Minibinder designs against the Aliivibrio fischeri Smg homolog

The target is the protein Smg homolog from Aliivibrio fischeri.

Target sequence: MMDVLMYLFETYIHSDVELNVEQEKLEDELLKAGFHQEAVYKALDWLEDLARLQDTDEHARVATGTSTSMRIYTQQEIDGINTACRGFLLFLEQIKVLTSETREMVIEQVMALETDELSLDDLKWVVLMVLFNVPGQESAYTQMEELLYTSDVGLTH

Starting binder sequence: SEEERLERMIEEQREKFRKLRKEKEEAFEEGKGAGEEKQAEALSKMVIINLQWFITFRYRERLIKELNRVRRQ

Folding the sequences together gives this model.
């Protein structure tokens, strides 16, 4: 999954042309690079799942929790999302960057990455991508982006 | 100066995020209420926009790291 995304990043980072390539050509390029078809489709499906968040009203089943609920993680979630990352999600909810609804969307997208060691840096951009795709989250997206920029500057002293 | 150049490039990436959000909303609206082929085309466009977002984000990260390096000199 992540290796497909990083390959596409390295391939297209210096293109001055916006990525106007059709999805079929991306699939062909990835297969030519030696990725297995299953890995290619998993990566594209993951990006599609994010895109489907634009239609959030029809996906509102994740909005069942109250703002006061303590989130109980399953063993599978604990294995994929370590203590530091779970603490970061709690922090983001406390400062209202995440709601319980968007928190659940983030957890779902993280679990779909199927990575054994989700880093805190990886979690940060997954949060941003969820907020980018969910309608009405522009303010939360900006708060998250500012938080990350300030944190990066602070880490240099 | 190099610092001013990097700051301008970083701001250009932030403006690109705003453009990508508008493009995503437009693609969704083109497919909303349309036939199944148009909905699939809209979804495919939004997948590509998410990939463009990822590429832009990683590039911006590189620019910020370089800016911090220059400021420490």
């Amino acid at each position: 999954m992540m290796d497909v995304l990083m390959y596409l990043f390295e391939t297209y980072i210096h293109s001055d042309v916006e990525l106007n390539v059709e999805q079929e050509k991306l699939e062909d390029e990835l297969l030519k690079a030696g990725f297995h078809q299953e890995a290619v489709y998993k990566a594209l499906d993951w990006l599609e799942d994010l895109a489907r968040l634009q239609d959030t009203d029809e996906h509102a089943r994740v909005a069942t929790g109250t703002s006061t609920s303590m989130r109980i993680y399953t063993q599978q979630e604990i294995d994929g999302i370590n203590t530091a990352c779970r603490g970061f999600l709690l922090f983001l909810e406390q400062i209202k960057v995440l709601t319980s609804e968007t928190r659940e969307m983030v957890i779902e997208q993280v679990m779909a990455l199927e990575t054994d060691e989700l880093s805190l840096d990886d979690l940060k951009w997954v949060v941003l991508m969820v907020l980018f795709n969910v309608p009405g989250q522009e303010s939360a997206y900006t708060q998250m982006e500012e938080l990350l920029y300030t944190s990066d500057v602070g880490l240099t002293h | 100066s190099e610092e001013e150049r990097l700051e301008r490039m970083i701001e250009e990436q932030r403006e690109k995020f705003r453009k990508l959000r508008k493009e995503k909303e437009e693609a969704f609206e083109e497919g909303k209420g349309a036939g199944e082929e148009k909905q699939a085309e809209a979804l495919s466009k939004m997948v590509i926009i998410n990939l463009q977002w990822f590429i832009t984000f990683r590039y911006r990260e590189r620019l910020i790291k370089e800016l911090n390096r220059v400021r420490r000199q």

Nothing here is measured in the lab: every structure and every effect is a computed prediction.

The first design makes the replacements F17L/K24Y/W53L, and the predicted effect is positive. On binder helix 1, Y24 lies against target Q54 and F132 and hydrogen-bonds to N133, whereas lysine bonds to Q54 and the F132 backbone. On helix 2, L53 keeps the tryptophan's contacts with target M129 and F132 but gives up W125, L128 and Y141. Position 17 stays peripheral. No single replacement can be credited, and all three carry forward.

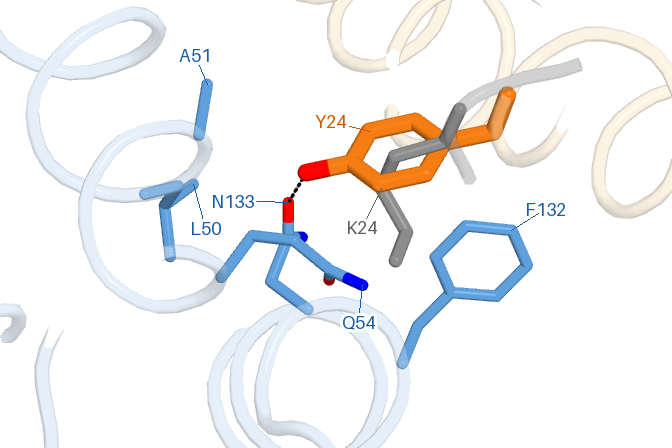
Binder K24Y near target Q54, F132 and N133, with the old side chain gray, the new one orange and target residues blue. The close-ups each come from a single predicted structure, whose polar contacts are dashed; some don't hold up in repeat predictions, and the text doesn't count them.

Y24F/F28V has a neutral predicted effect and is not kept. Without its hydroxyl, binder residue 24 loses the hydrogen bond to target N133, but the ring still rests on Q54, F132 and N133. One turn along, valine reaches target Q54 as phenylalanine does. Neither the hydroxyl at 24 nor the ring at 28 appears essential.

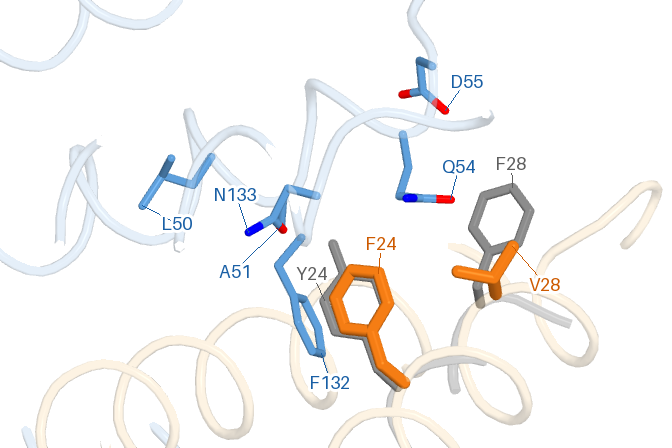
Binder Y24F/F28V beside target Q54, D55, F132 and N133.

For L53I/E61D, the predicted effect is strongly negative, and the pair is dropped. I53 still touches target M129 and F132. Further along helix 2, D61 sits near two target acids, D121 and D152, where glutamate is near only D121, and binder R60 loses its salt bridge to target E145. Charge repulsion or a poor fit of the beta-branched isoleucine could be responsible.

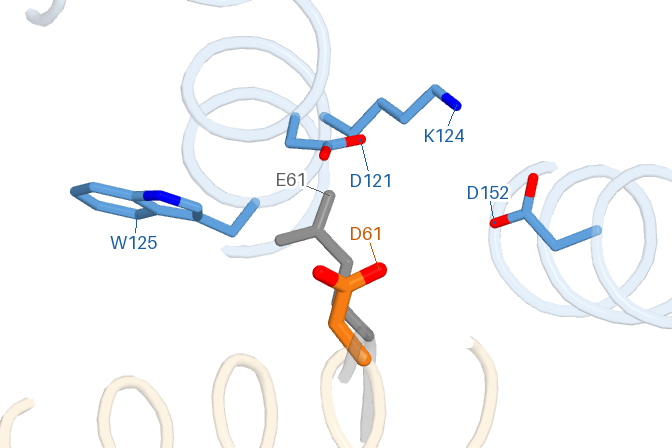
Binder E61D among target D121, K124, W125 and D152.

E61L alone has a slightly positive predicted effect and gives the best design so far. An acid next to target D121 becomes a leucine nestled against target K124, W125 and L148. Trading repulsion for nonpolar contact probably explains the gain, although binder R58 loses its salt bridge to target D122.

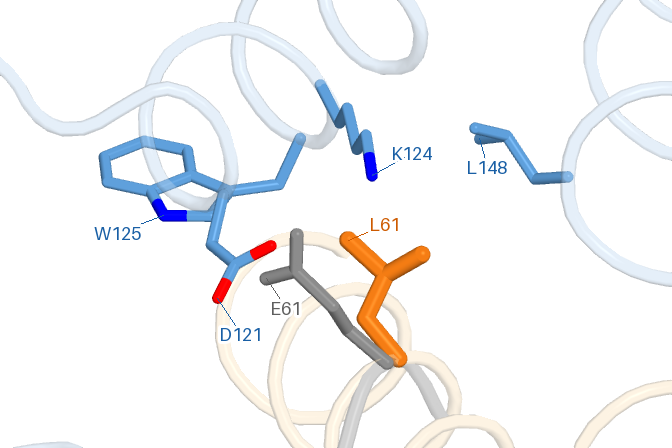
Binder E61L with target D121, K124, W125 and L148.

The predicted effect of K16E/Q52F/R60L is negligible, so the best design so far stands. All three original side chains only graze the target. On helix 2, F52 now meets target Y12, E18 and V21, and L60 meets Y149, while E16 on helix 1 brings a like charge near target E18. Gains and costs may cancel, or these positions may matter little.

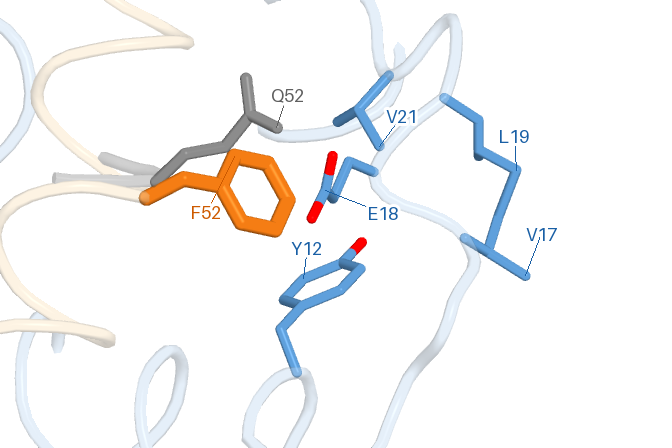
Binder Q52F near target Y12, E18, L19 and V21.

Y24K/S44A comes out negative in the prediction and is set aside. Lysine hydrogen-bonds to target Q54 and still touches F132, but the tyrosine's packing and hydrogen bond with N133 disappear. Binder M46 also loses target A51 and Q54. Residue 44, on helix 2, only brushes target Q23 either way, so losing the ring is a plausible cause, though it is not tested alone.

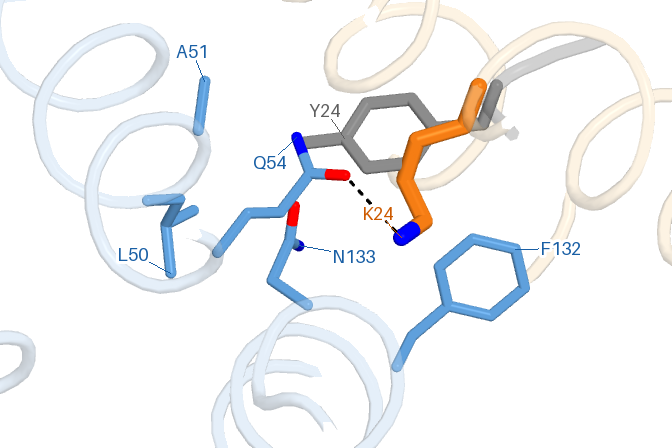
Binder Y24K beside target Q54, F132 and N133.

With R21K/E23F/F28Y, all on helix 1, the prediction is essentially unchanged, and none is kept. K21 lies on target F132 as arginine does, F23 gains a contact with target E18, and Y28 adds a hydrogen bond to target D55 while staying on Q54. The extra contacts bring no evident benefit.

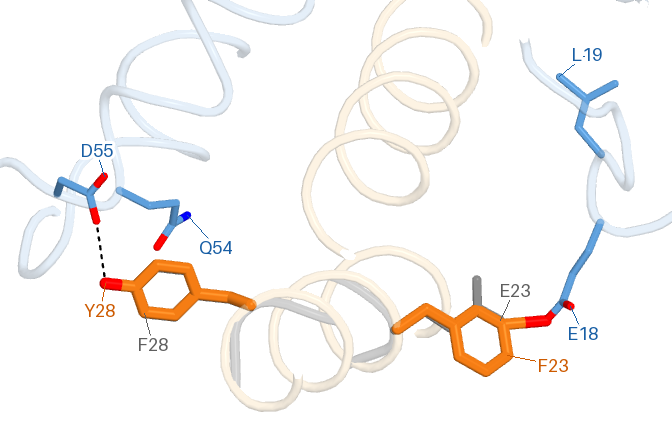
Binder E23F/F28Y with target E18, L19, Q54 and D55.

Y24F/V47I/R58K is neutral in its predicted effect and is not carried forward. F24 keeps a ring against target Q54 and F132 while losing N133. On helix 2, I47 retains the valine's contacts with target L47 and E48, and K58 retains the arginine's with target M6, F9 and W125. These conservative replacements seem to preserve the packing that matters.

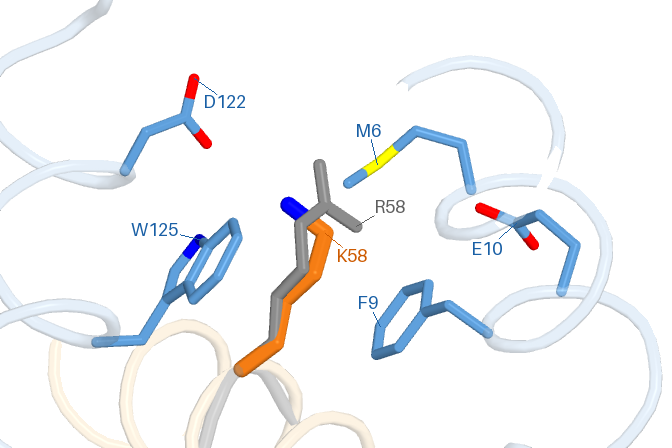
Binder R58K near target M6, F9, D122 and W125.

R21M has no appreciable predicted effect, so arginine stays. Methionine keeps the contact with target F132 and adds Y141, while binder N50 loses its hydrogen bond to target N133. Since arginine, lysine and methionine all serve, a long side chain may be enough here, whatever its charge.

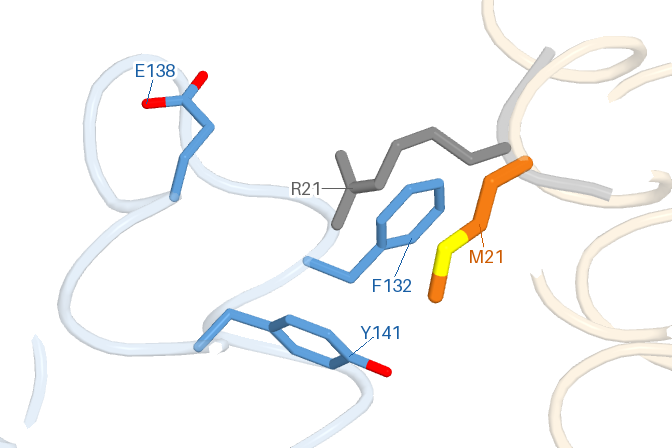
Binder R21M with target F132, E138 and Y141.

F28Q/Q52M/R72Y has a negative predicted effect and is discarded. Q28 gives up the phenylalanine's packing on target Q54, while M52 settles more closely on target L19. Near the binder's C terminus, Y72 exchanges a salt bridge with target D152 for packing and a backbone hydrogen bond at V153. Either lost interaction could contribute, but this design does not separate them.

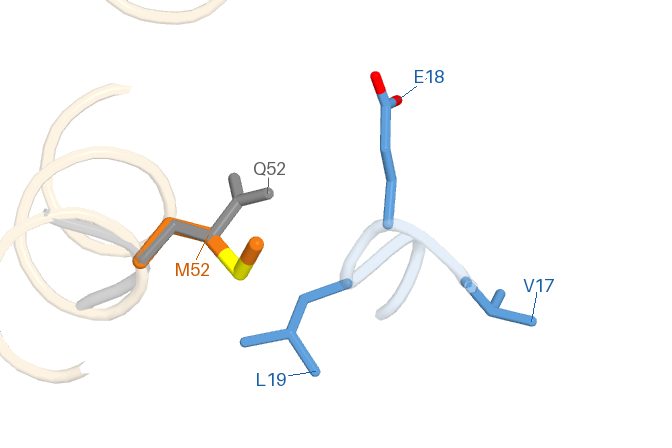
Binder Q52M beside target V17, E18 and L19.

For I55M/L61K the predicted effect is negative, and the best design so far is retained. M55, on helix 2, keeps target F9 and Y12 and adds I13. K61 forms salt bridges with target D121 and D152 but leaves the leucine's patch of K124, W125 and L148. Salt bridges may be poor compensation for that packing, though the more flexible methionine could also carry a cost.

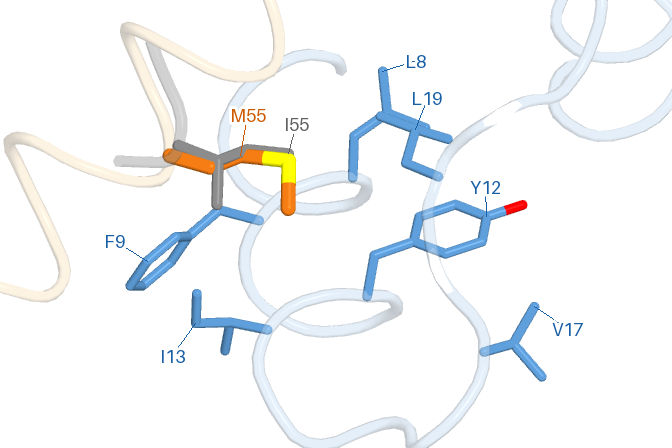
Binder I55M among target F9, Y12 and I13.

F28V/F57L brings a positive predicted effect and becomes the best design so far. V28 maintains the contact with target Q54. On helix 2, L57 stays on target L128 and M129 but, unlike phenylalanine, does not reach F132 or Y141, and binder R21 gains a hydrogen bond to the target F132 backbone. Smaller side chains may let the helices seat better, but the contacts do not clearly explain the gain, and neither replacement is tested alone.

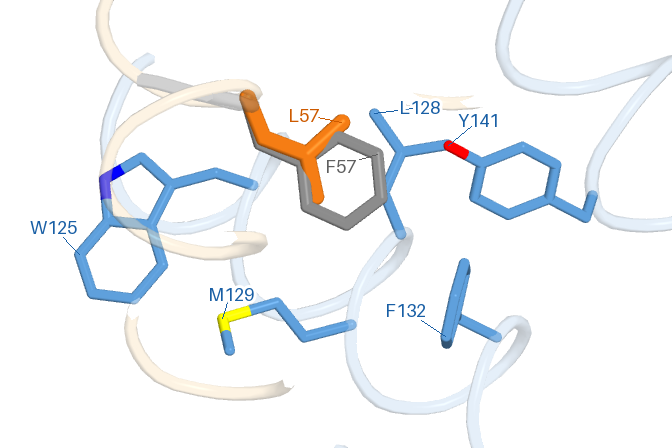
Binder F57L with target L128, M129, F132 and Y141.

The predicted effect of Y24P/S44F is strongly negative, and both are rejected. Proline touches only target F132, losing the tyrosine's hold on Q54 and N133, and binder V28 also loses target Q54. F44 presses on target E22 and Q23, where serine makes little contact. Proline lacks a backbone NH and may distort helix 1, and the added bulk at 44 may also interfere.

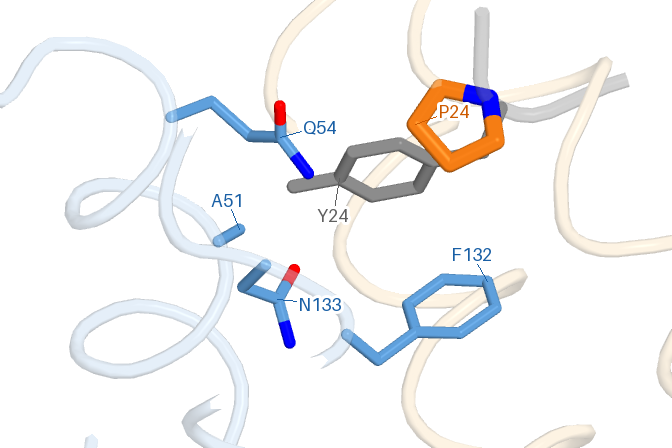
Binder Y24P near target A51, Q54, F132 and N133.

L61M/N68E leaves the prediction about level and is not adopted. Methionine covers target K124, W125 and L148 as leucine does and also touches D121, consistent with a site that accepts either nonpolar chain. Residue 68, late in helix 2, has no consistent target partner in either form.

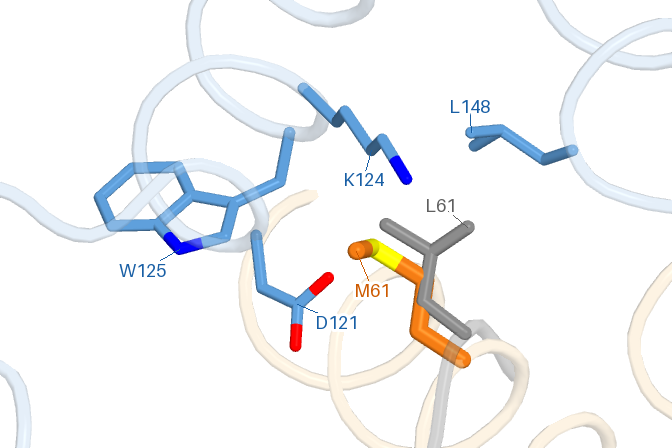
Binder L61M with target D121, K124, W125 and L148.

The best design overall carries F17L/K24Y/F28V/W53L/F57L/E61L. It is predicted to be far better than the start, with a confidently modelled interface.

Final binder sequence: SEEERLERMIEEQREKLRKLRKEYEEAVEEGKGAGEEKQAEALSKMVIINLQLFITLRYRLRLIKELNRVRRQ

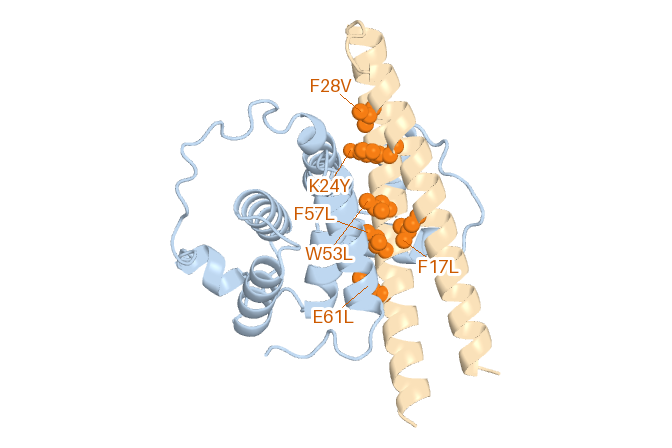
The final complex, with the target pale blue, the binder pale orange and side chains that differ from the start as orange spheres.

The predictions favor a largely nonpolar face on binder helix 2. Binder V47, I48, L51, F54 and I55 cover a surface that includes target F9, L19, L47 and W125, while binder N50 hydrogen-bonds to target N133 and the L47 backbone. Positions 48, 50, 51 and 54 are never varied, so their importance is inferred from contacts alone. The favored design has leucines at 53 and 57, against target L128, M129 and F132. Position 61 suits leucine or methionine, and 58 accepts arginine or lysine. On helix 1, the predictions favor an aromatic ring at 24 against target Q54 and F132, with a long side chain at 21 and valine or an aromatic residue at 28.

They disfavor charge at 61, particularly an acid beside target D121. Proline or lysine at 24, glutamine at 28, phenylalanine at 44 and isoleucine at 53 also warrant caution, although each is seen only alongside other replacements.